Minibinder design against a bacterial DUF4911 domain-containing protein

Target sequence: MPINETKIYHIKVIRNDISYLRWTIESYDGMAVVSTLDPKAALLEIKVAAGCENIFINLIRSLIQHEHIQIDLGCNIL

Starting binder: PSARAVLEELRDFLKERGFEVSLIQISLILRLSFKDKKGNRGKLATEIDSDDLNPNPIFSAFFQSKDGTDEILKISGSEAKEKILAFFQ

Folding the sequences together gives this model.
């Protein structure tokens, strides 16, 4: 049974939040790689390492709940 | 002092000055996030692994002005108040 190693999330944020979110996510060594798919729409692709999904989701929840960052995680349409 | 204690003191210091603050640990990363009323914001983060072997912890910091100008730096707990106030005014 393969645990596919990388999970890919597409999220949409406010443009000024791109660098802030990237910095925050990348502070977790080895958790994820952030790429900007569309800088004008602030559409990001986040490749999350196997076993790090819960950490990533908890981080995103904390950013929404405690820092009030607008993150559209429901746009994870693949 | 531990890295957590340093960030707790800084949280209280910034709260007294009207910043919106949060101190949160997800996995091994402890982060202090703060935002002034102008929309400028910052974050200090450190990894806490096992024992705290450094009495003067160094934090990774990210400061961002309302207009999107950002600054990435490493700061010690002892210089943090000064550095934050200088950037945020």
């Amino acid at each position: 049974m393969p645990i596919n190693e990388t999970k890919i999330y597409h999220i949409k944020v406010i443009r000024n939040d791109i660098s802030y979110l990237r910095w925050t996510i990348e502070s977790y060594d080895g958790m994820a790689v952030v790429s900007t798919l569309d800088p004008k729409a602030a559409l990001l692709e986040i490749k999350v390492a196997a076993g790090c999904e819960n950490i990533f989701i908890n981080l995103i929840r904390s950013l929404i709940q405690h820092e009030h960052i607008q993150i559209d995680l429901g746009c994870n349409i693949l | 002092p531990s890295a957590r204690a340093v960030l707790e003191e800084l949280r209280d210091f910034l709260k007294e000055r009207g910043f919106e603050v949060s101190l949160i640990q997800i996995s091994l990363i402890l982060r202090l996030s703060f935002k002034d009323k102008k929309g400028n914001r910052g974050k200090l983060a450190t990894e806490i692994d096992s024992d705290d072997l450094n009495p003067n912890p160094i934090f990774s910091a990210f400061f961002q002005s309302k207009d999107g100008t950002d600054e990435i730096l490493k700061i010690s707990g002892s210089e943090a108040k000064e550095k934050i106030l200088a950037f945020f005014q």

All structures and binding outcomes here are computed predictions, and none has been tested by experiment.

1. N40S, T46V and T69D together bring a predicted gain in binding. None of these binder strand positions keeps a lasting contact with the target before or after, and binder K66 loses its backbone hydrogen bond to target N16, so the contacts do not explain the gain. Valine may help by favoring strand structure, but no mutation is tested alone. All three carry forward as the running best.

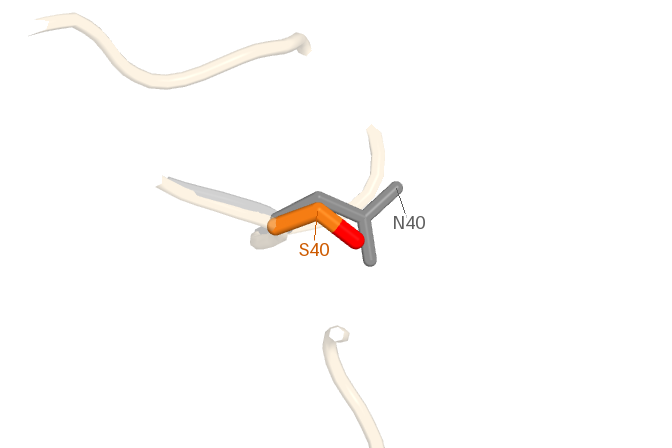
The site of N40S, with no target residue close enough to draw; close-ups show old side chains in gray, new ones in orange and target residues in blue. These views use one predicted model apiece and draw its polar contacts as dashes; the text follows the consensus of the predictions, so the two can differ.

2. Swapped into the running best, R41V impairs predicted binding. On binder strand 3, the arginine forms a salt bridge with target D17, hydrogen-bonds to the backbone of target N16 and lies against target Y20. Valine, short and uncharged, does none of this, which probably explains the loss despite some new contacts elsewhere. R41 stays.

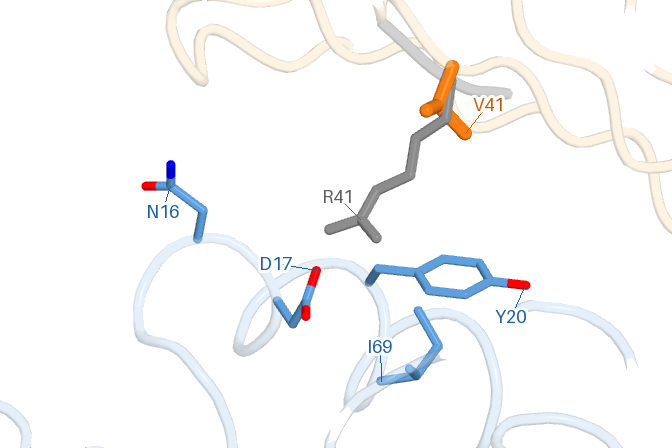
R41V with target N16, D17, Y20 and I69.

3. As I read the prediction, R41V with A61S and F62L is a large loss, and the binder can no longer be placed reliably on the target. Besides removing the arginine again, the variant changes two strand 4 residues: F62, which rests against target S19, Y20 and W23, and A61, which only grazes target W23. The loss exceeds that of R41V alone, but the extra cost cannot be assigned. The variant is dropped.

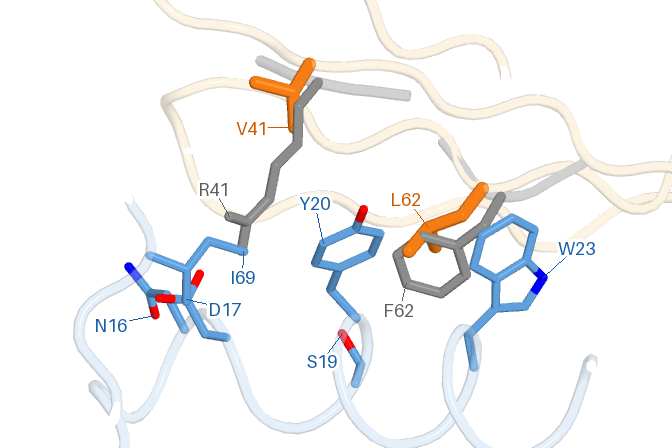
F62L and R41V with target N16, D17, S19, Y20, W23 and I69.

4. I'd call R31Q a predicted winner. The strand 2 arginine has a salt bridge to target E67 and a hydrogen bond to target S62. Glutamine gives these up and settles against target Y28, while binder I26 loses its backbone hydrogen bond to that tyrosine. A shorter, neutral side chain may sit more comfortably beside the ring, and target E67 still has binder K43 as a charged partner. Q31 joins the running best.

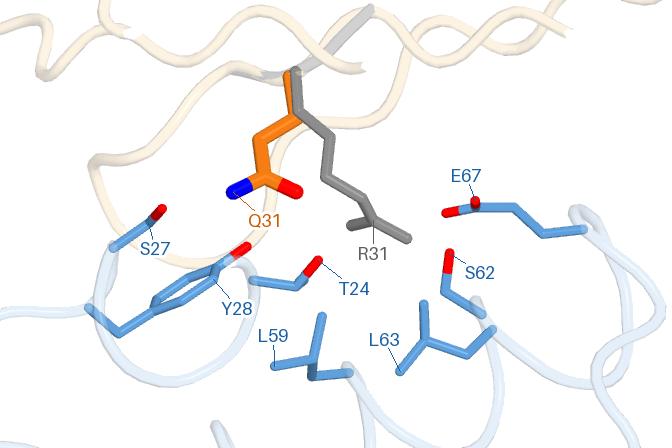
R31Q with target T24, S27, Y28, L59, S62, L63 and E67.

5. The computed consequence of I26K is a large loss. On strand 1, the isoleucine nestles against target Y28, I55, N58 and L59. Lysine keeps Y28 and N58 but leaves the two aliphatic residues, and binder S27 also parts from target I55. This largely hydrophobic patch seems a poor home for a charge, so I26 stays.

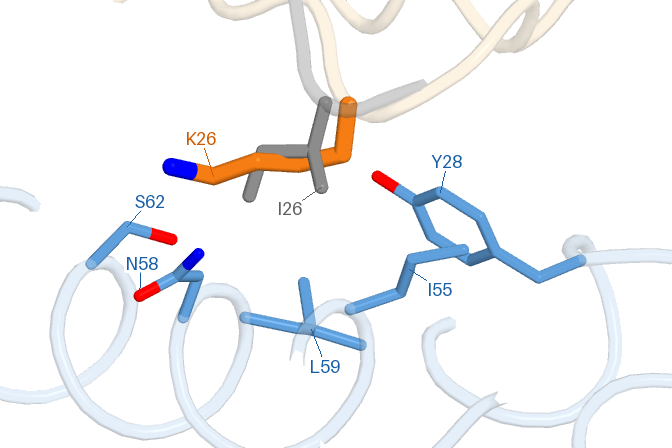
I26K with target Y28, I55, N58, L59 and S62.

6. Placed in the running best, E79Q leaves predicted binding about the same. Neither side chain engages the target from this position on binder helix 2. The hydrogen bond from binder E20 to target H68 disappears at no evident cost. The mutation is not kept.

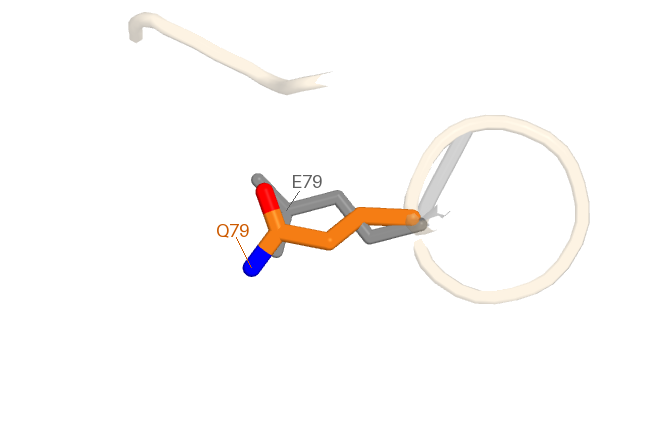
The site of E79Q, with no target residue close enough to draw.

7. To my eye, L44I, S60N and I72L are a non-event for predicted binding. Binder position 44 stays clear of the target, while positions 60 and 72, on strands 4 and 5, lie against target W23 before and after. These conservative swaps appear to preserve the surface that meets the tryptophan. None is kept.

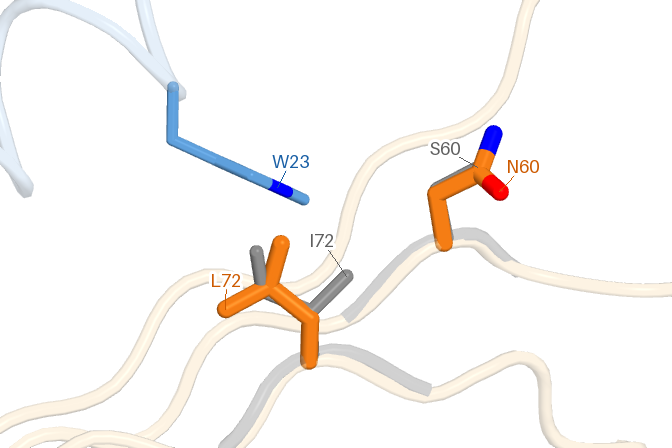
S60N and I72L with target W23.

8. I'd rate S60N alone as neutral in the prediction. Asparagine touches target W23 as serine does, suggesting that either small polar residue fits. Binder I26 slips away from target I55 without apparent penalty. S60 stays.

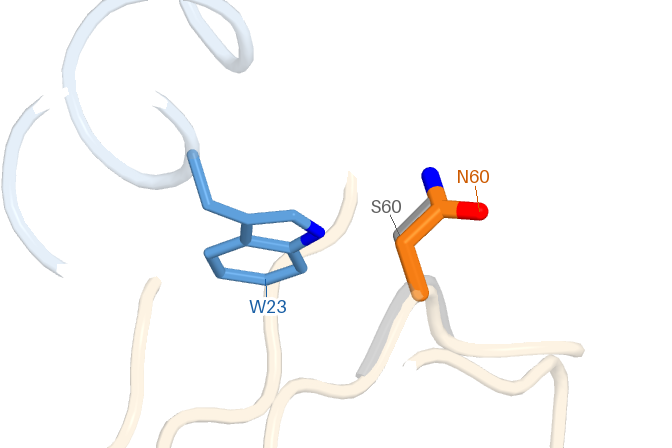
S60N with target W23.

9. For E9D, S60N and K74D, the predicted result is a large loss, with no dependable model of the complex. S60N is tolerated alone, which points to the other mutations or the combination. Neither E9 on binder helix 1 nor K74 on strand 5 has a steady hold on the target, so contacts offer no explanation. Aspartate is a poor former of both helices and strands and may unsettle the fold. The variant is dropped.

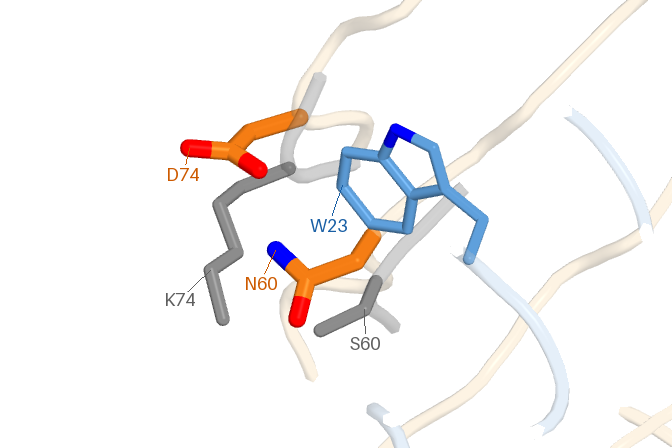
S60N and K74D with target W23.

10. Introduced together, R41M, A45Y and F62L severely impair predicted binding and leave the binder's placement uncertain. Methionine cannot form the salt bridge to target D17, tyrosine adds bulk where the strand 3 alanine meets target W23, and leucine removes an aromatic ring from beside target Y20 and W23. Any of these could contribute, and none is kept.

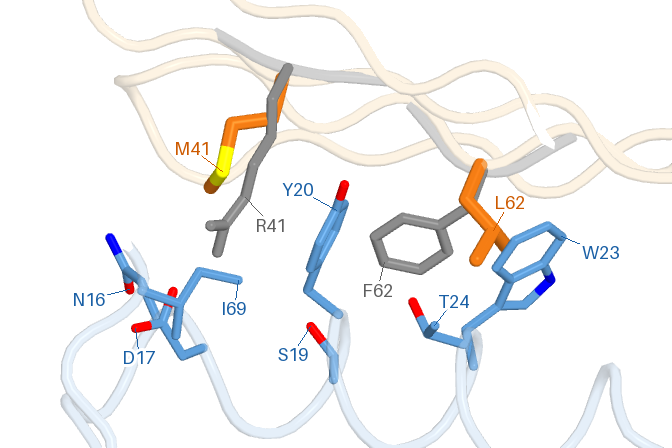
R41M and F62L, laid onto the earlier design's pose, with target N16, D17, S19, Y20, W23, T24 and I69.

11. The way I see it, I26R is a large predicted loss. Arginine still touches target Y28 and L59 and adds hydrogen bonds to target Y28 and S62, but it gives up target I55 and N58. As with lysine, binder S27 loses target I55 too. Hydrogen bonds apparently cannot make up for replacing a compact hydrophobic residue with a long, charged one here. I26 stays.

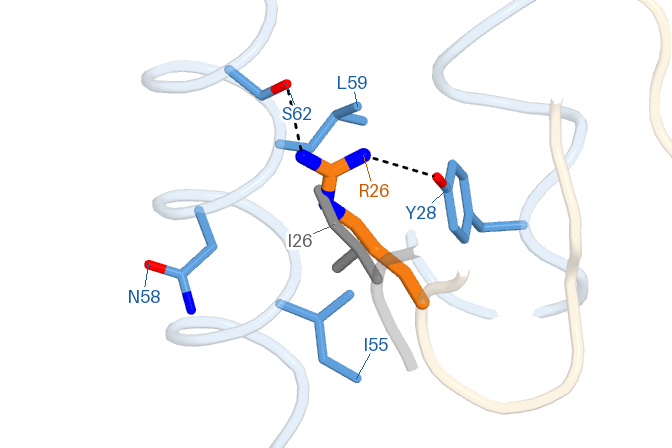
I26R with target Y28, I55, N58, L59 and S62.

12. I'd call S22Y, S33R and A61E a heavy loser in predicted binding. On strand 1, tyrosine turns a glancing contact with target H66 into a fuller one. On strand 2, arginine trades serine's hydrogen bond to target E67 for a salt bridge and also bonds to target S62. Binder position 61 still only brushes target W23. Although binder E20 loses target H68, the contacts look richer overall and do not explain the result. The variant is dropped.

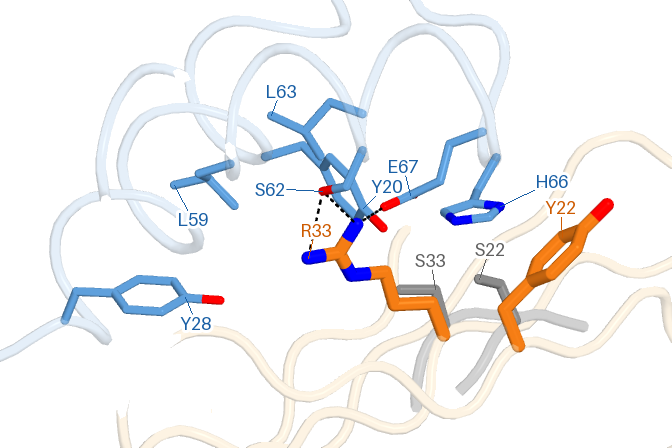
S33R and S22Y with target Y20, Y28, L59, S62, L63, H66 and E67.

13. F62L on its own makes no real difference to the predicted complex. Leucine keeps target Y20 and W23 but loses target S19, and binder Q64 loses its hydrogen bond to the backbone of target N16. A hydrophobic side chain seems sufficient here, so F62L alone does not account for the large losses in variants 3 and 10. F62 stays.

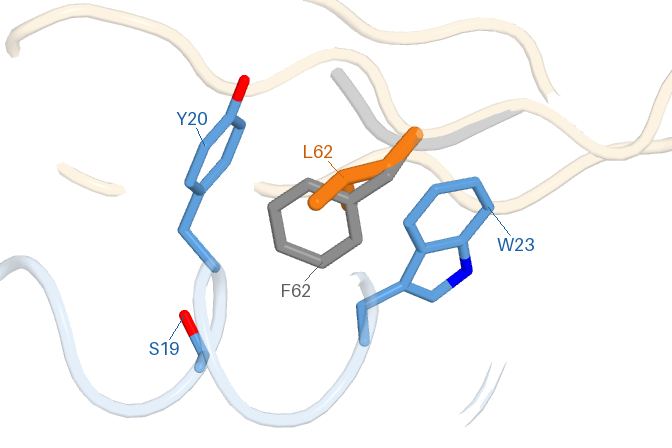
F62L with target S19, Y20 and W23.

14. Added to the running best, E8K, L44I and D51N do not appreciably alter predicted binding. They lie on binder helix 1, strand 3 and a loop, and none engages the target in either form. Contacts from binder I26 to target I55 and from binder A45 to target W23 lapse with little effect. None is kept.

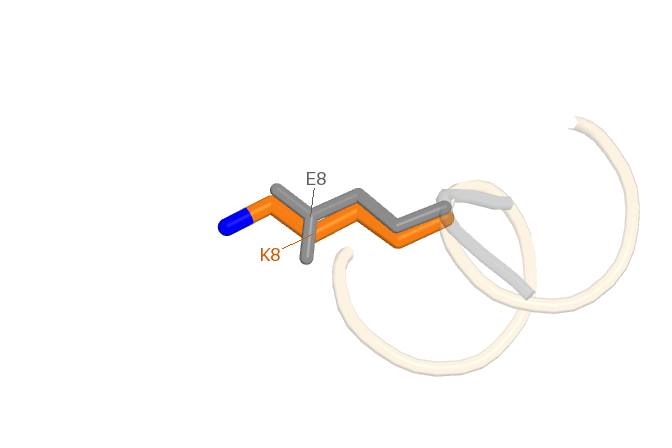
The site of E8K, with no target residue close enough to draw.

15. I read A45L as a wash for predicted binding. Leucine meets target W23 as alanine does, while binder I24 loses target H66 and binder I26 loses target I55. There seems to be room for a larger aliphatic residue, but no reward. A45 stays.

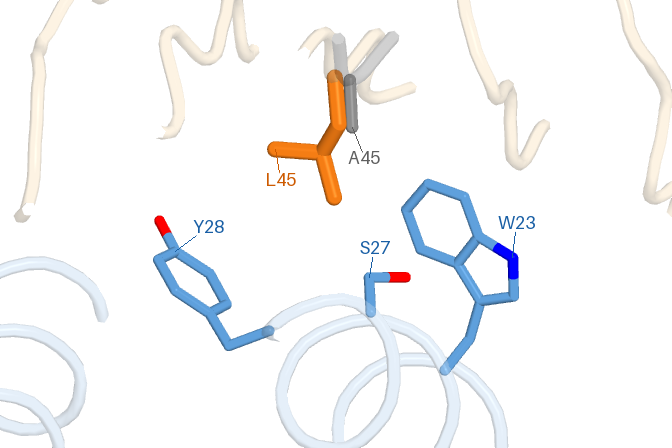
A45L with target W23, S27 and Y28.

16. I'd count K43N, A45F and Q64H as a large predicted loss. The strand 3 lysine forms a salt bridge with target E67, hydrogen-bonds to target Y20 and lies along target Y20, W23 and T24. Asparagine retains only the packing against Y20. Phenylalanine meets target S27 instead of W23, while histidine on strand 4 preserves glutamine's hydrogen bonds to target N16 and S19. Losing the lysine is a plausible cause, though it is not isolated. The variant is dropped.

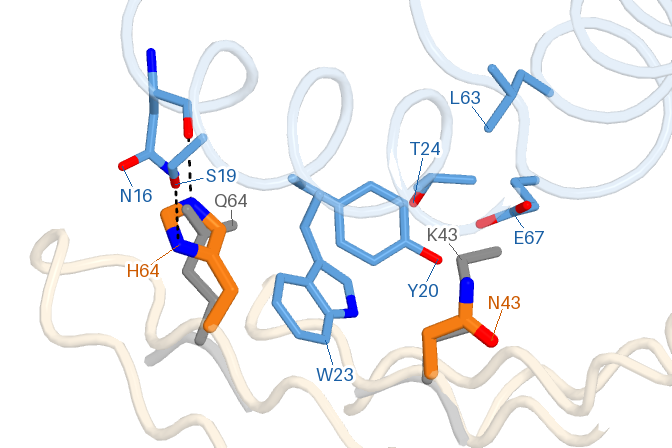
K43N and Q64H with target N16, S19, Y20, W23, T24, L63 and E67.

The overall best is variant 4, carrying R31Q, N40S, T46V and T69D. It is predicted to bind far better than the starting design, with a confidently modelled interface.

Final binder: PSARAVLEELRDFLKERGFEVSLIQISLILQLSFKDKKGSRGKLAVEIDSDDLNPNPIFSAFFQSKDGDDEILKISGSEAKEKILAFFQ

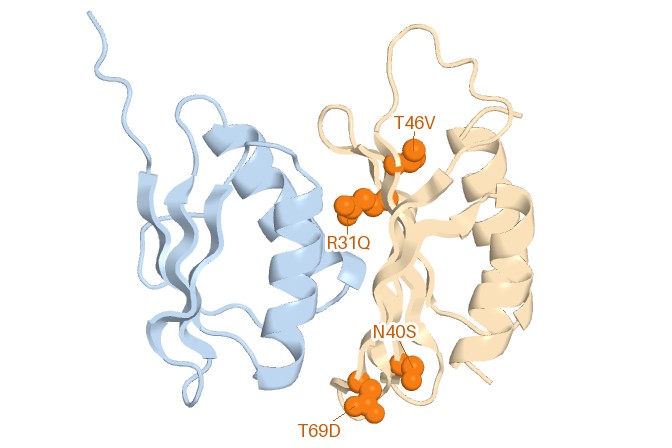
The final complex, with the target in pale blue, the binder in pale orange and side chains that differ from the start as orange spheres.

The predictions favor a binder sheet that covers target Y20, W23 and Y28, with polar contacts around them. Single mutations give the firmest guidance: isoleucine at binder position 26 for the patch at target Y28, I55 and L59, arginine at 41 for target N16 and D17, and glutamine rather than arginine at 31. Around target W23, the binder accepts phenylalanine or leucine at 62, alanine or leucine at 45, and serine or asparagine at 60.

On weaker evidence, the predictions also favor keeping binder K43 and S33 as partners for target E67, and a hydrogen-bonding residue at 64 for target N16 and S19. They argue against a positive charge at binder position 26 or a short hydrophobic residue at 41. Aromatics at 45 and aspartates at 9 and 74 deserve caution, although they appear only in combinations.